Tuning a minibinder against bacterial squalene cyclase

The surface this binder covered lay mostly near the N-terminus of the target sequence, a bacterial squalene cyclase, where short helices and their connecting loops presented hydrophobic side chains among charged ones. The binder was a 64-residue miniprotein with two helices. All structures here were computed, and every verdict on binding came from an assessment of the modelled interface, with nothing measured.

Target sequence: MTDCGSVIDWLLDSDPSIRWQVKRDLLDAQESEWRVERAKVETEGWGARLLSYQDEDGQWAGGSFVPADFEPREWKERGQPWTATCFSLTQLRELGLDPASDRAARTVELIGANSRWDEGGQPYWEGEIEECINGRTVADGAYFGVDVSPIVARLIDER

Starting binder: MKRRFSEEDLDKIFNIVSEVFDEVFGDFDGFTEEEKEHFKKQFALRFLILYNRIQRIIEDIRKR

This is the structural model for those sequences.
């Protein structure tokens, strides 16, 4: 057992993504207080770092699910790459990038315009063939305010 | 909104989460120390949030 002061103090000595959730969900802080912390996700720490890797077309690593420069041989040797657009967008949601921010709006707009699924080549927000991928995509789209009705309709039809 | 756990409950949950995290990820060399610290805090935070929500549900059920 390690003596690190209070657990809350230990959690607060961290990335903005941890601090705002501690304040909202564990300390029941006023909305204005945890919103100040959540806004820092875009400019400090892990959120800022992840956003710094975003390409001008709104994607990460040049691909929706698999990086553009990934070779199948690397998959067997290095494991599945988790750096492409769909994983990065989920990470932004989990870190708490403010869905109302200009950056979030720009990101989902660019992804819609430029990102295509490897299987089928359809636009990102029209959904993929695989139900697990589409479940993630619906959750991310809903969080960021994207109309995910086309993906939901596909999931309902495939039941 | 009322807190659902004492400092003693927080310490117990932290000890459990820390022990589990170290058992599962302690020897993993694919993360930097900074990444491991962040993931450990994320795990602790998620368990505390879950515990708090479960306690609220239990309390609401007992009021019925």
């Amino acid at each position: 057992m390690t003596d690190c002061g209070s657990v809350i103090d230990w959690l607060l000595d961290s990335d903005p993504s941890i601090r705002w959730q501690v304040k909202r969900d564990l300390l029941d802080a006023q909305e204005s207080e945890w919103r100040v912390e959540r806004a820092k996700v875009e400019t400090e720490g892990w959120g800022a770092r992840l956003l710094s890797y975003q390409d001008e077309d709104g994607q990460w690593a040049g691909g929706s699910f698999v990086p553009a420069d990934f070779e199948p041989r690397e998959w067997k040797e290095r494991g599945q790459p988790w750096t492409a657009t769909c994983f990065s967008l989920t990470q932004l949601r989990e870190l708490g990038l403010d869905p109302a921010s200009d950056r979030a709006a720009r990101t989902v707009e660019l992804i819609g315009a430029n990102s295509r699924w490897d299987e089928g080549g359809q636009p990102y927000w029209e959904g993929e063939i695989e139900e697990c991928i589409n479940g993630r995509t619906v959750a991310d789209g809903a969080y960021f305010g994207v109309d995910v009705s086309p993906i939901v309709a596909r999931l309902i039809d495939e039941r | 909104m009322k807190r659902r756990f004492s400092e003693e409950d927080l310490d117990k949950i932290f000890n459990i989460v820390s022990e589990v995290f170290d058992e599962v990820f302690g020897d993993f060399d694919g993360f930097t120390e900074e990444e491991k610290e962040h993931f450990k805090k994320q795990f602790a935070l998620r368990f505390l949030i879950l515990y708090n929500r479960i306690q609220r549900i239990i309390e609401d059920i007992r009021k019925r």

Mutations were always in the binder. Each variant was built on and compared with the reference, meaning the best design so far, initially the starting binder.

The first variant, Glu7→Ala with Arg46→Met, left predicted affinity about the same. In the first helix, Ala7 settled against target Cys4, whereas the glutamate had only grazed target Ser6. In the second, Met46 gave up the arginine's hydrogen bond to target Gln21. Either both changes mattered little or they cancelled out.

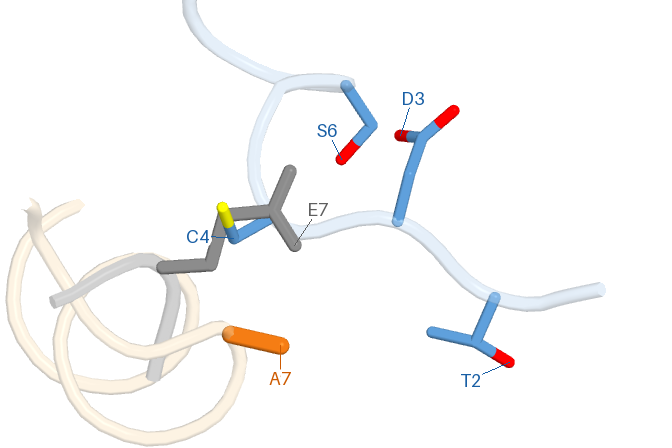
Glu7→Ala near target Asp3, Cys4 and Ser6, with the old side chain in gray, the new one in orange and target residues in blue. The close-ups each come from a single predicted structure, whose polar contacts are dashed; the text goes by what most predictions agree on, which may be fewer bonds.

With Glu34→Arg and Glu35→Leu, predicted affinity was lower. Both second-helix positions still touched target Trp46, but the salt bridge from Glu34 to target Arg49 disappeared. Removing two acids and putting a positive charge near that arginine probably spoiled the electrostatic match.

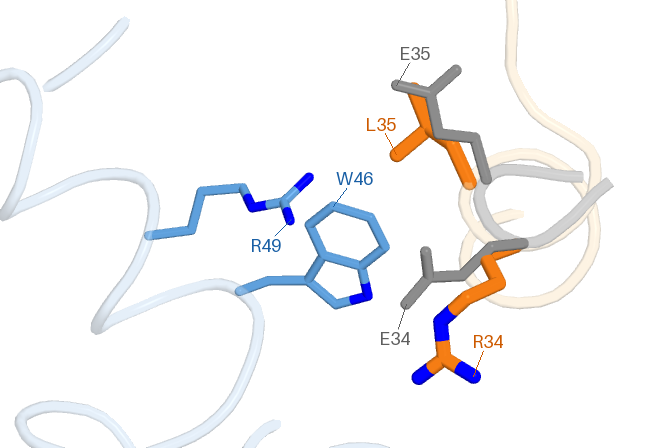
Glu34→Arg and Glu35→Leu beside target Trp46 and Arg49.

Lys40→Glu, Gln42→Asn and Leu45→Tyr together gave much lower predicted affinity, and the binder could not be placed reliably. In the reference, Lys40 lay on target Trp10, Gln42 on target Ile18, and Leu45 among target Ile18, Gln21, Val22 and Leu26. A bulky, polar-tipped ring in that largely hydrophobic spot was a plausible culprit, though it was not tested alone.

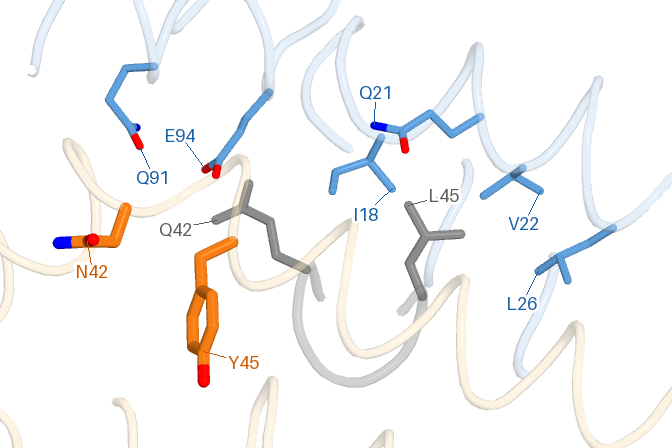
Leu45→Tyr and Gln42→Asn laid onto the reference pose, near target Ile18, Gln21, Val22 and Leu26.

Met1→Pro and Arg3→Lys, in the N-terminal loop, made no real difference to predicted affinity. Proline lost the methionine's contact with target Asp28, which suggested that contact was dispensable. Neither basic residue at position 3 engaged the target consistently.

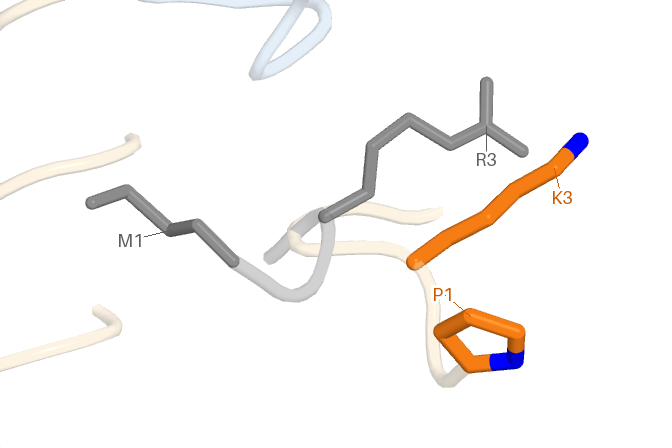
Met1→Pro and Arg3→Lys, with the old binder laid onto the new pose and no target residue close enough to draw.

Next came Lys2→Arg with Leu10→Met, and predicted affinity was higher. Leu10 had touched target Ile8, while the longer, more flexible methionine reached both Val7 and Ile8. Binder Asn52 also gained a hydrogen bond to the backbone of target Asp25. Arg2 made no lasting contact, so Met10 seemed the likelier contributor. This pair became the reference.

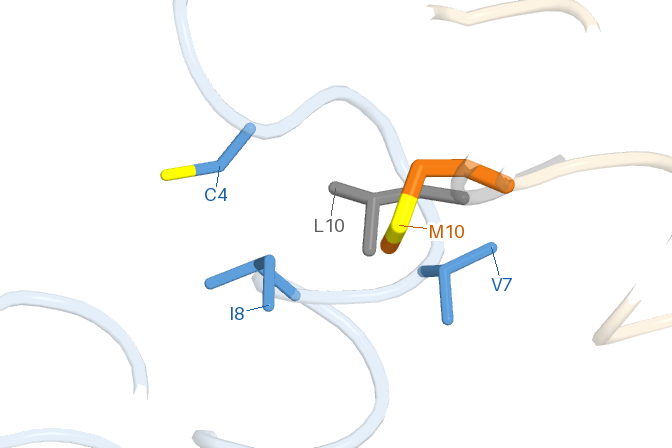
Leu10→Met beside target Cys4, Val7 and Ile8.

Arg3→Tyr plus Glu35→Asp raised predicted affinity. Where arginine had found no stable partner, Tyr3 nestled against target Ile8, Leu26 and Leu27, and its backbone hydrogen-bonded to that of Leu26. An aromatic ring suited this hydrophobic cluster and plausibly anchored the loop. Asp35 stayed on target Trp46 and took over the salt bridge to target Arg49 from Glu34. Both mutations were carried forward.

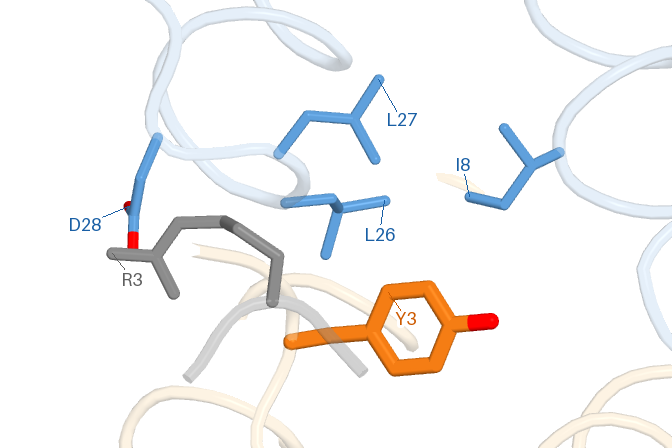
Arg3→Tyr beside target Ile8, Leu26, Leu27 and Asp28.

For Asp11→Gln, Lys12→Arg and Asn52→Gln, predicted affinity came out lower. Position 11 lost its contact with target Asp3, and position 12 remained out of play. Gln52, one methylene longer than asparagine, no longer bonded to the backbone of target Asp25. Binder Tyr3 also lost its backbone bond and its contact with target Leu27, so several small losses may have added up.

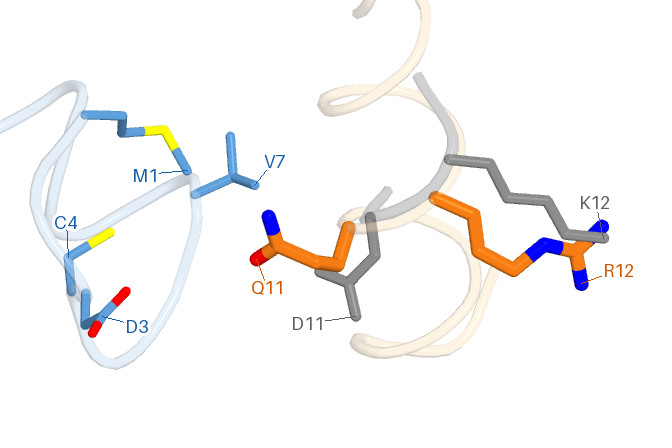
Asp11→Gln and Lys12→Arg, with target Met1, Asp3, Cys4 and Val7.

Combining Lys40→Ile with Leu48→Met lowered predicted affinity sharply. Ile40 still lay on target Trp10, and Met48 added target Val7 to the leucine's contact with target Leu26. However, binder Met10 came off target Ile8, and Tyr3 lost target Leu27 and its backbone bond. The longer side chain at 48 may have disturbed these neighbours.

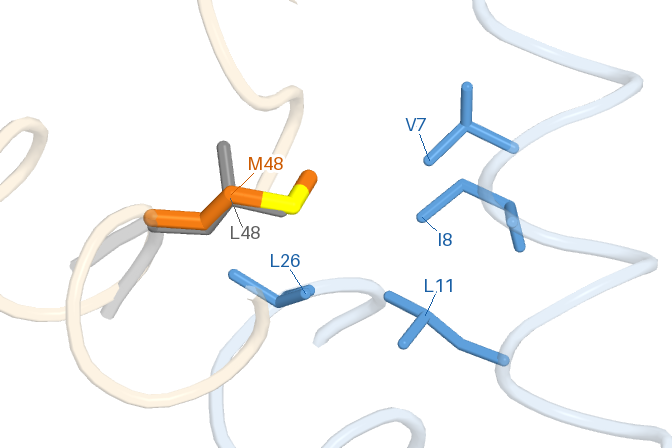
Leu48→Met among target Val7, Ile8, Leu11 and Leu26.

At the same positions, Lys40→Arg and Leu48→Arg brought far lower predicted affinity, with no dependable binding pose. The change beside target Trp10 was conservative. Arg48, though, put a charge where leucine had met target Leu26, and the cost of burying it was the more likely explanation.

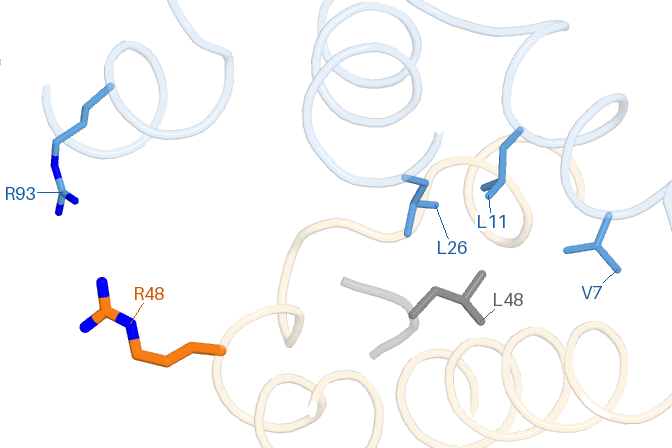
Leu48→Arg laid onto the reference pose, near target Val7, Leu11, Leu26 and Arg93.

After Glu7→Asp, Phe39→Trp and Arg46→Lys, predicted affinity was essentially unchanged. Asp7 drew back from target Cys4, and Trp39 rested on target Trp46 as phenylalanine had. Lys46 kept the hydrogen bond to target Gln21 and added a salt bridge to target Glu94. That brought no net benefit, perhaps because exposed ion pairs compete with water, or because binder Arg53 now sat near the like charge of target Arg24.

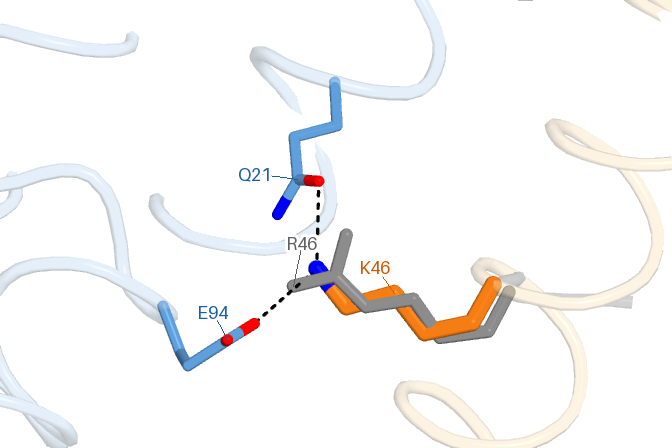
Arg46→Lys with target Gln21 and Glu94.

Met10→Ile with Leu45→Phe produced a large drop in predicted affinity. The branched Ile10 touched target Cys4 and Val7 but missed Ile8. Phe45 kept target Gln21 and Val22 and reached Leu11, Asp25 and Leu26, yet left Ile18. Although it touched more residues, the ring probably fitted less well than leucine.

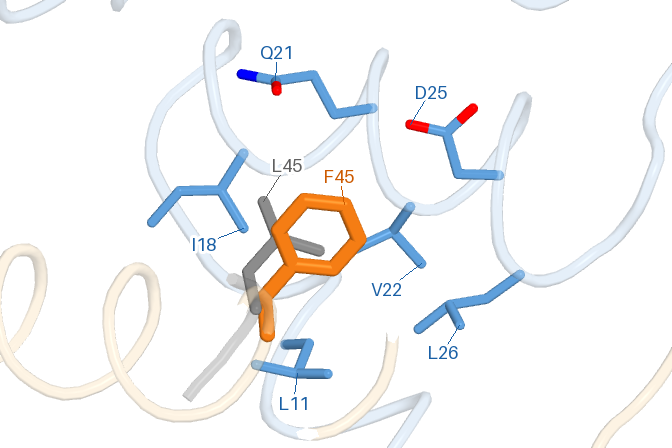
Leu45→Phe among target Leu11, Ile18, Gln21, Val22, Asp25 and Leu26.

When Asp35→Tyr was paired with Asn52→Arg, predicted affinity was lower. Locally things looked favorable: Tyr35 hydrogen-bonded to target Gln91, Glu34 recovered the bridge to target Arg49, and Arg52 kept the bond to target Asp25 while pairing with target Asp28. But binder Tyr3 lost both its packing and its backbone bond with target Leu26, which Arg52 now touched. Competition for that leucine may have outweighed the gains.

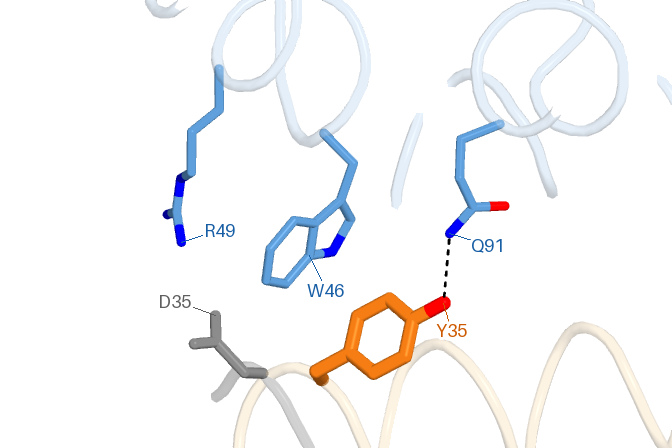
Asp35→Tyr beside target Trp46, Arg49 and Gln91.

Met10→Phe and Ile49→Tyr sent predicted affinity far lower. Phe10 traded target Ile8 for Trp10, while Tyr49 kept target Asp25 but lost Leu26. The binder shifted, and Asn52 lost its hydrogen bond. The two rings seemed too bulky for the original seating, although their effects could not be separated.

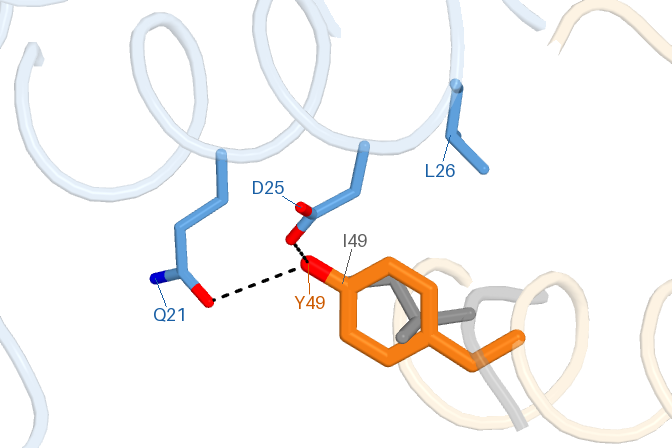
Ile49→Tyr near target Gln21, Asp25 and Leu26.

The combination of Asp35→Glu and Arg46→Glu reduced predicted affinity. Glu35 stayed on target Trp46 without bridging to target Arg49, and Glu46 only brushed target Gln21, its former hydrogen-bond partner. The Asn52 bond went too. Since methionine and lysine had been tolerated at 46, a negative charge near target Glu94 may have been part of the problem.

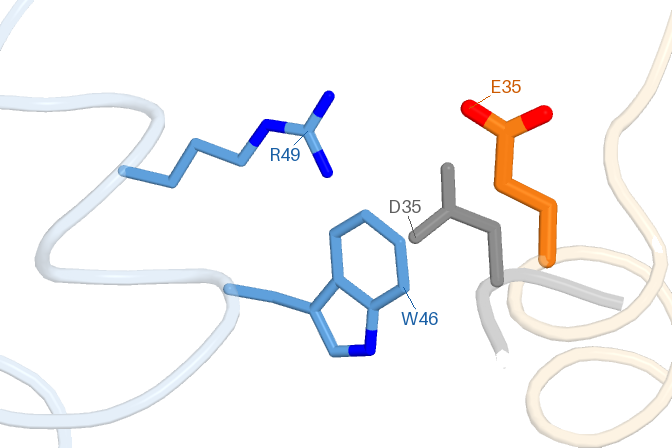
Asp35→Glu beside target Trp46 and Arg49.

With Leu45→Phe and Leu48→Met in one variant, predicted affinity fell steeply. Both new side chains reached target Leu11, but Phe45 again left target Ile18, as did binder Lys41, and Asn52 lost its bond to target Asp25. Larger residues here apparently kept the second helix from seating properly.

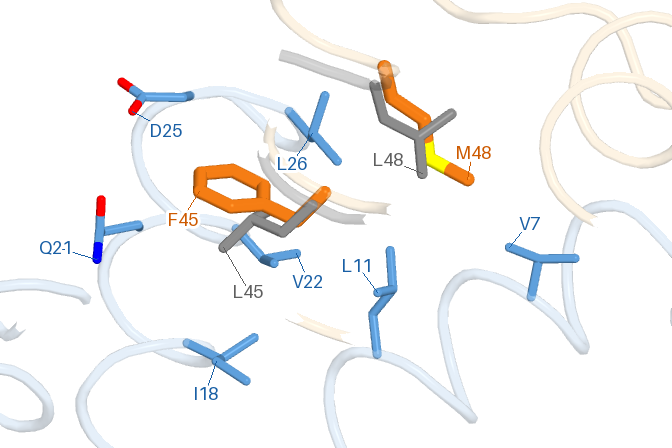
Leu45→Phe and Leu48→Met, with target Leu11, Ile18, Val22 and Leu26 among the surrounding residues.

Lys41→Leu alongside Leu45→Phe made predicted affinity much lower and left the binder's position uncertain. Lys41 had laid its aliphatic stem on target Trp10, Leu11 and Ile18 while hydrogen-bonding to the backbone of Trp10 and Asp13. A leucine side chain cannot donate such bonds, which may have compounded the trouble already associated with Phe45.

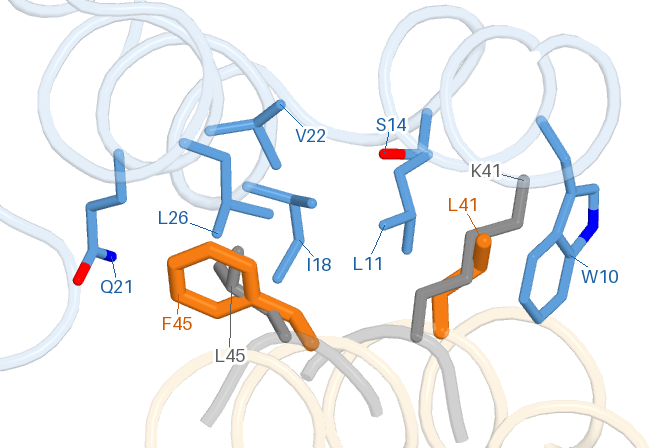
Lys41→Leu and Leu45→Phe near target Trp10, Leu11, Ser14, Ile18 and Val22.

Glu7→Arg, Leu45→Tyr and Arg46→Gln also left predicted affinity far lower, without a trustworthy pose. Positions 7 and 46, which had contacted target Cys4 and Gln21, had accepted other substitutions earlier. Suspicion therefore fell mainly on the tyrosine replacing Leu45 against target Ile18 and Val22.

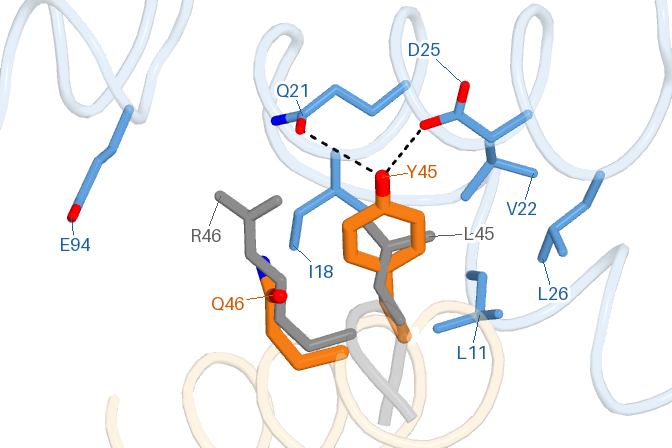
Leu45→Tyr and Arg46→Gln laid onto the reference pose, near target Ile18, Gln21, Val22 and Glu94.

Asp35→Glu, Glu37→Leu and Phe47→Met yielded higher predicted affinity. Glu35 remained on target Trp46, Glu34 regained both that tryptophan and the bridge to target Arg49, and Lys41 added a hydrogen bond to target Ser14. Those gains may have helped, but Leu37 lost the glutamate's hydrogen bond to target Trp10 and hardly touched it, and position 47 had no regular contact before or after. The contacts explained the result only partly. This variant became the reference.

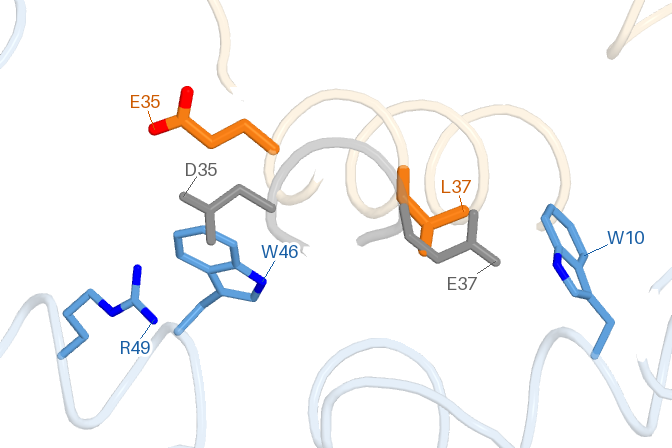
Asp35→Glu and Glu37→Leu with target Trp10, Trp46 and Arg49.

With Phe25→Tyr and Lys41→Gln, predicted affinity held about level, so the reference stayed. Position 25 remained away from the target. Gln41 lost the bond to target Ser14 but preserved the backbone bonds to target Trp10 and Asp13 and the packing on Trp10, Leu11 and Ile18. Reach and hydrogen-bond donation thus seemed more important than charge.

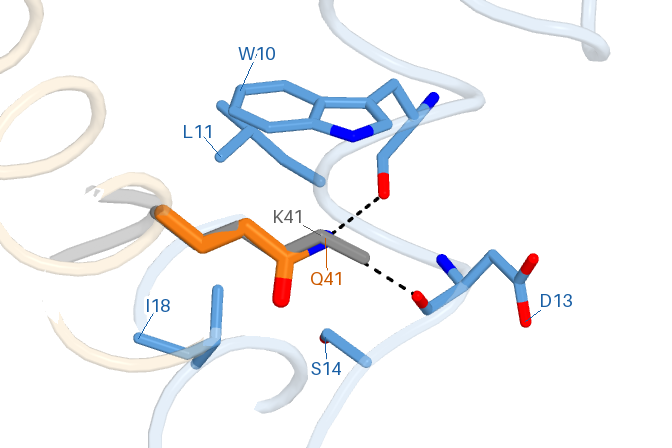
Lys41→Gln among target Trp10, Leu11, Asp13, Ser14 and Ile18.

The best design overall carried Lys2→Arg, Arg3→Tyr, Leu10→Met, Glu37→Leu and Phe47→Met, with position 35 back at its original glutamate. Its predicted affinity was much higher than the starting binder's, and its interface was modelled with confidence.

Final binder: MRYRFSEEDMDKIFNIVSEVFDEVFGDFDGFTEEEKLHFKKQFALRMLILYNRIQRIIEDIRKR

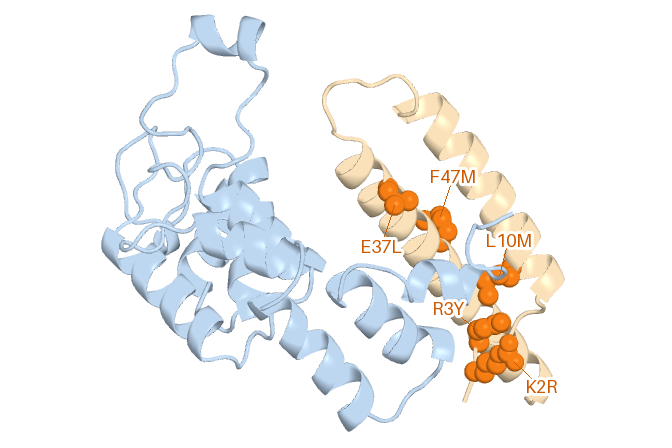
The whole final complex, with the target in pale blue, the binder in pale orange and side chains that differ from the start as orange spheres.

Since mutations always came in groups, the lessons for single positions remained inferences. The predictions favored compact aliphatic residues along the second helix: Leu45 against target Ile18, Gln21 and Val22, with Leu48 and Ile49 on target Leu26. Next to these, they favored Tyr3 on target Ile8, Leu26 and Leu27, and a flexible Met10 spanning target Val7 and Ile8. Binder Phe14, His38 and Gln42 also lined the interface, though the first two were never varied.

Among polar contacts, the predictions favored a long donor at 41, lysine or glutamine, for the backbone of target Trp10 and Asp13. They also favored asparagine at 52 for the backbone of target Asp25, and an acid at 34 or 35 paired with target Arg49. The changes to avoid, on this evidence, were aromatic rings at 45 or 49, methionine or arginine at 48, a positive charge at 34, a negative one at 46, and any extra contact gained by loosening Tyr3 from the target.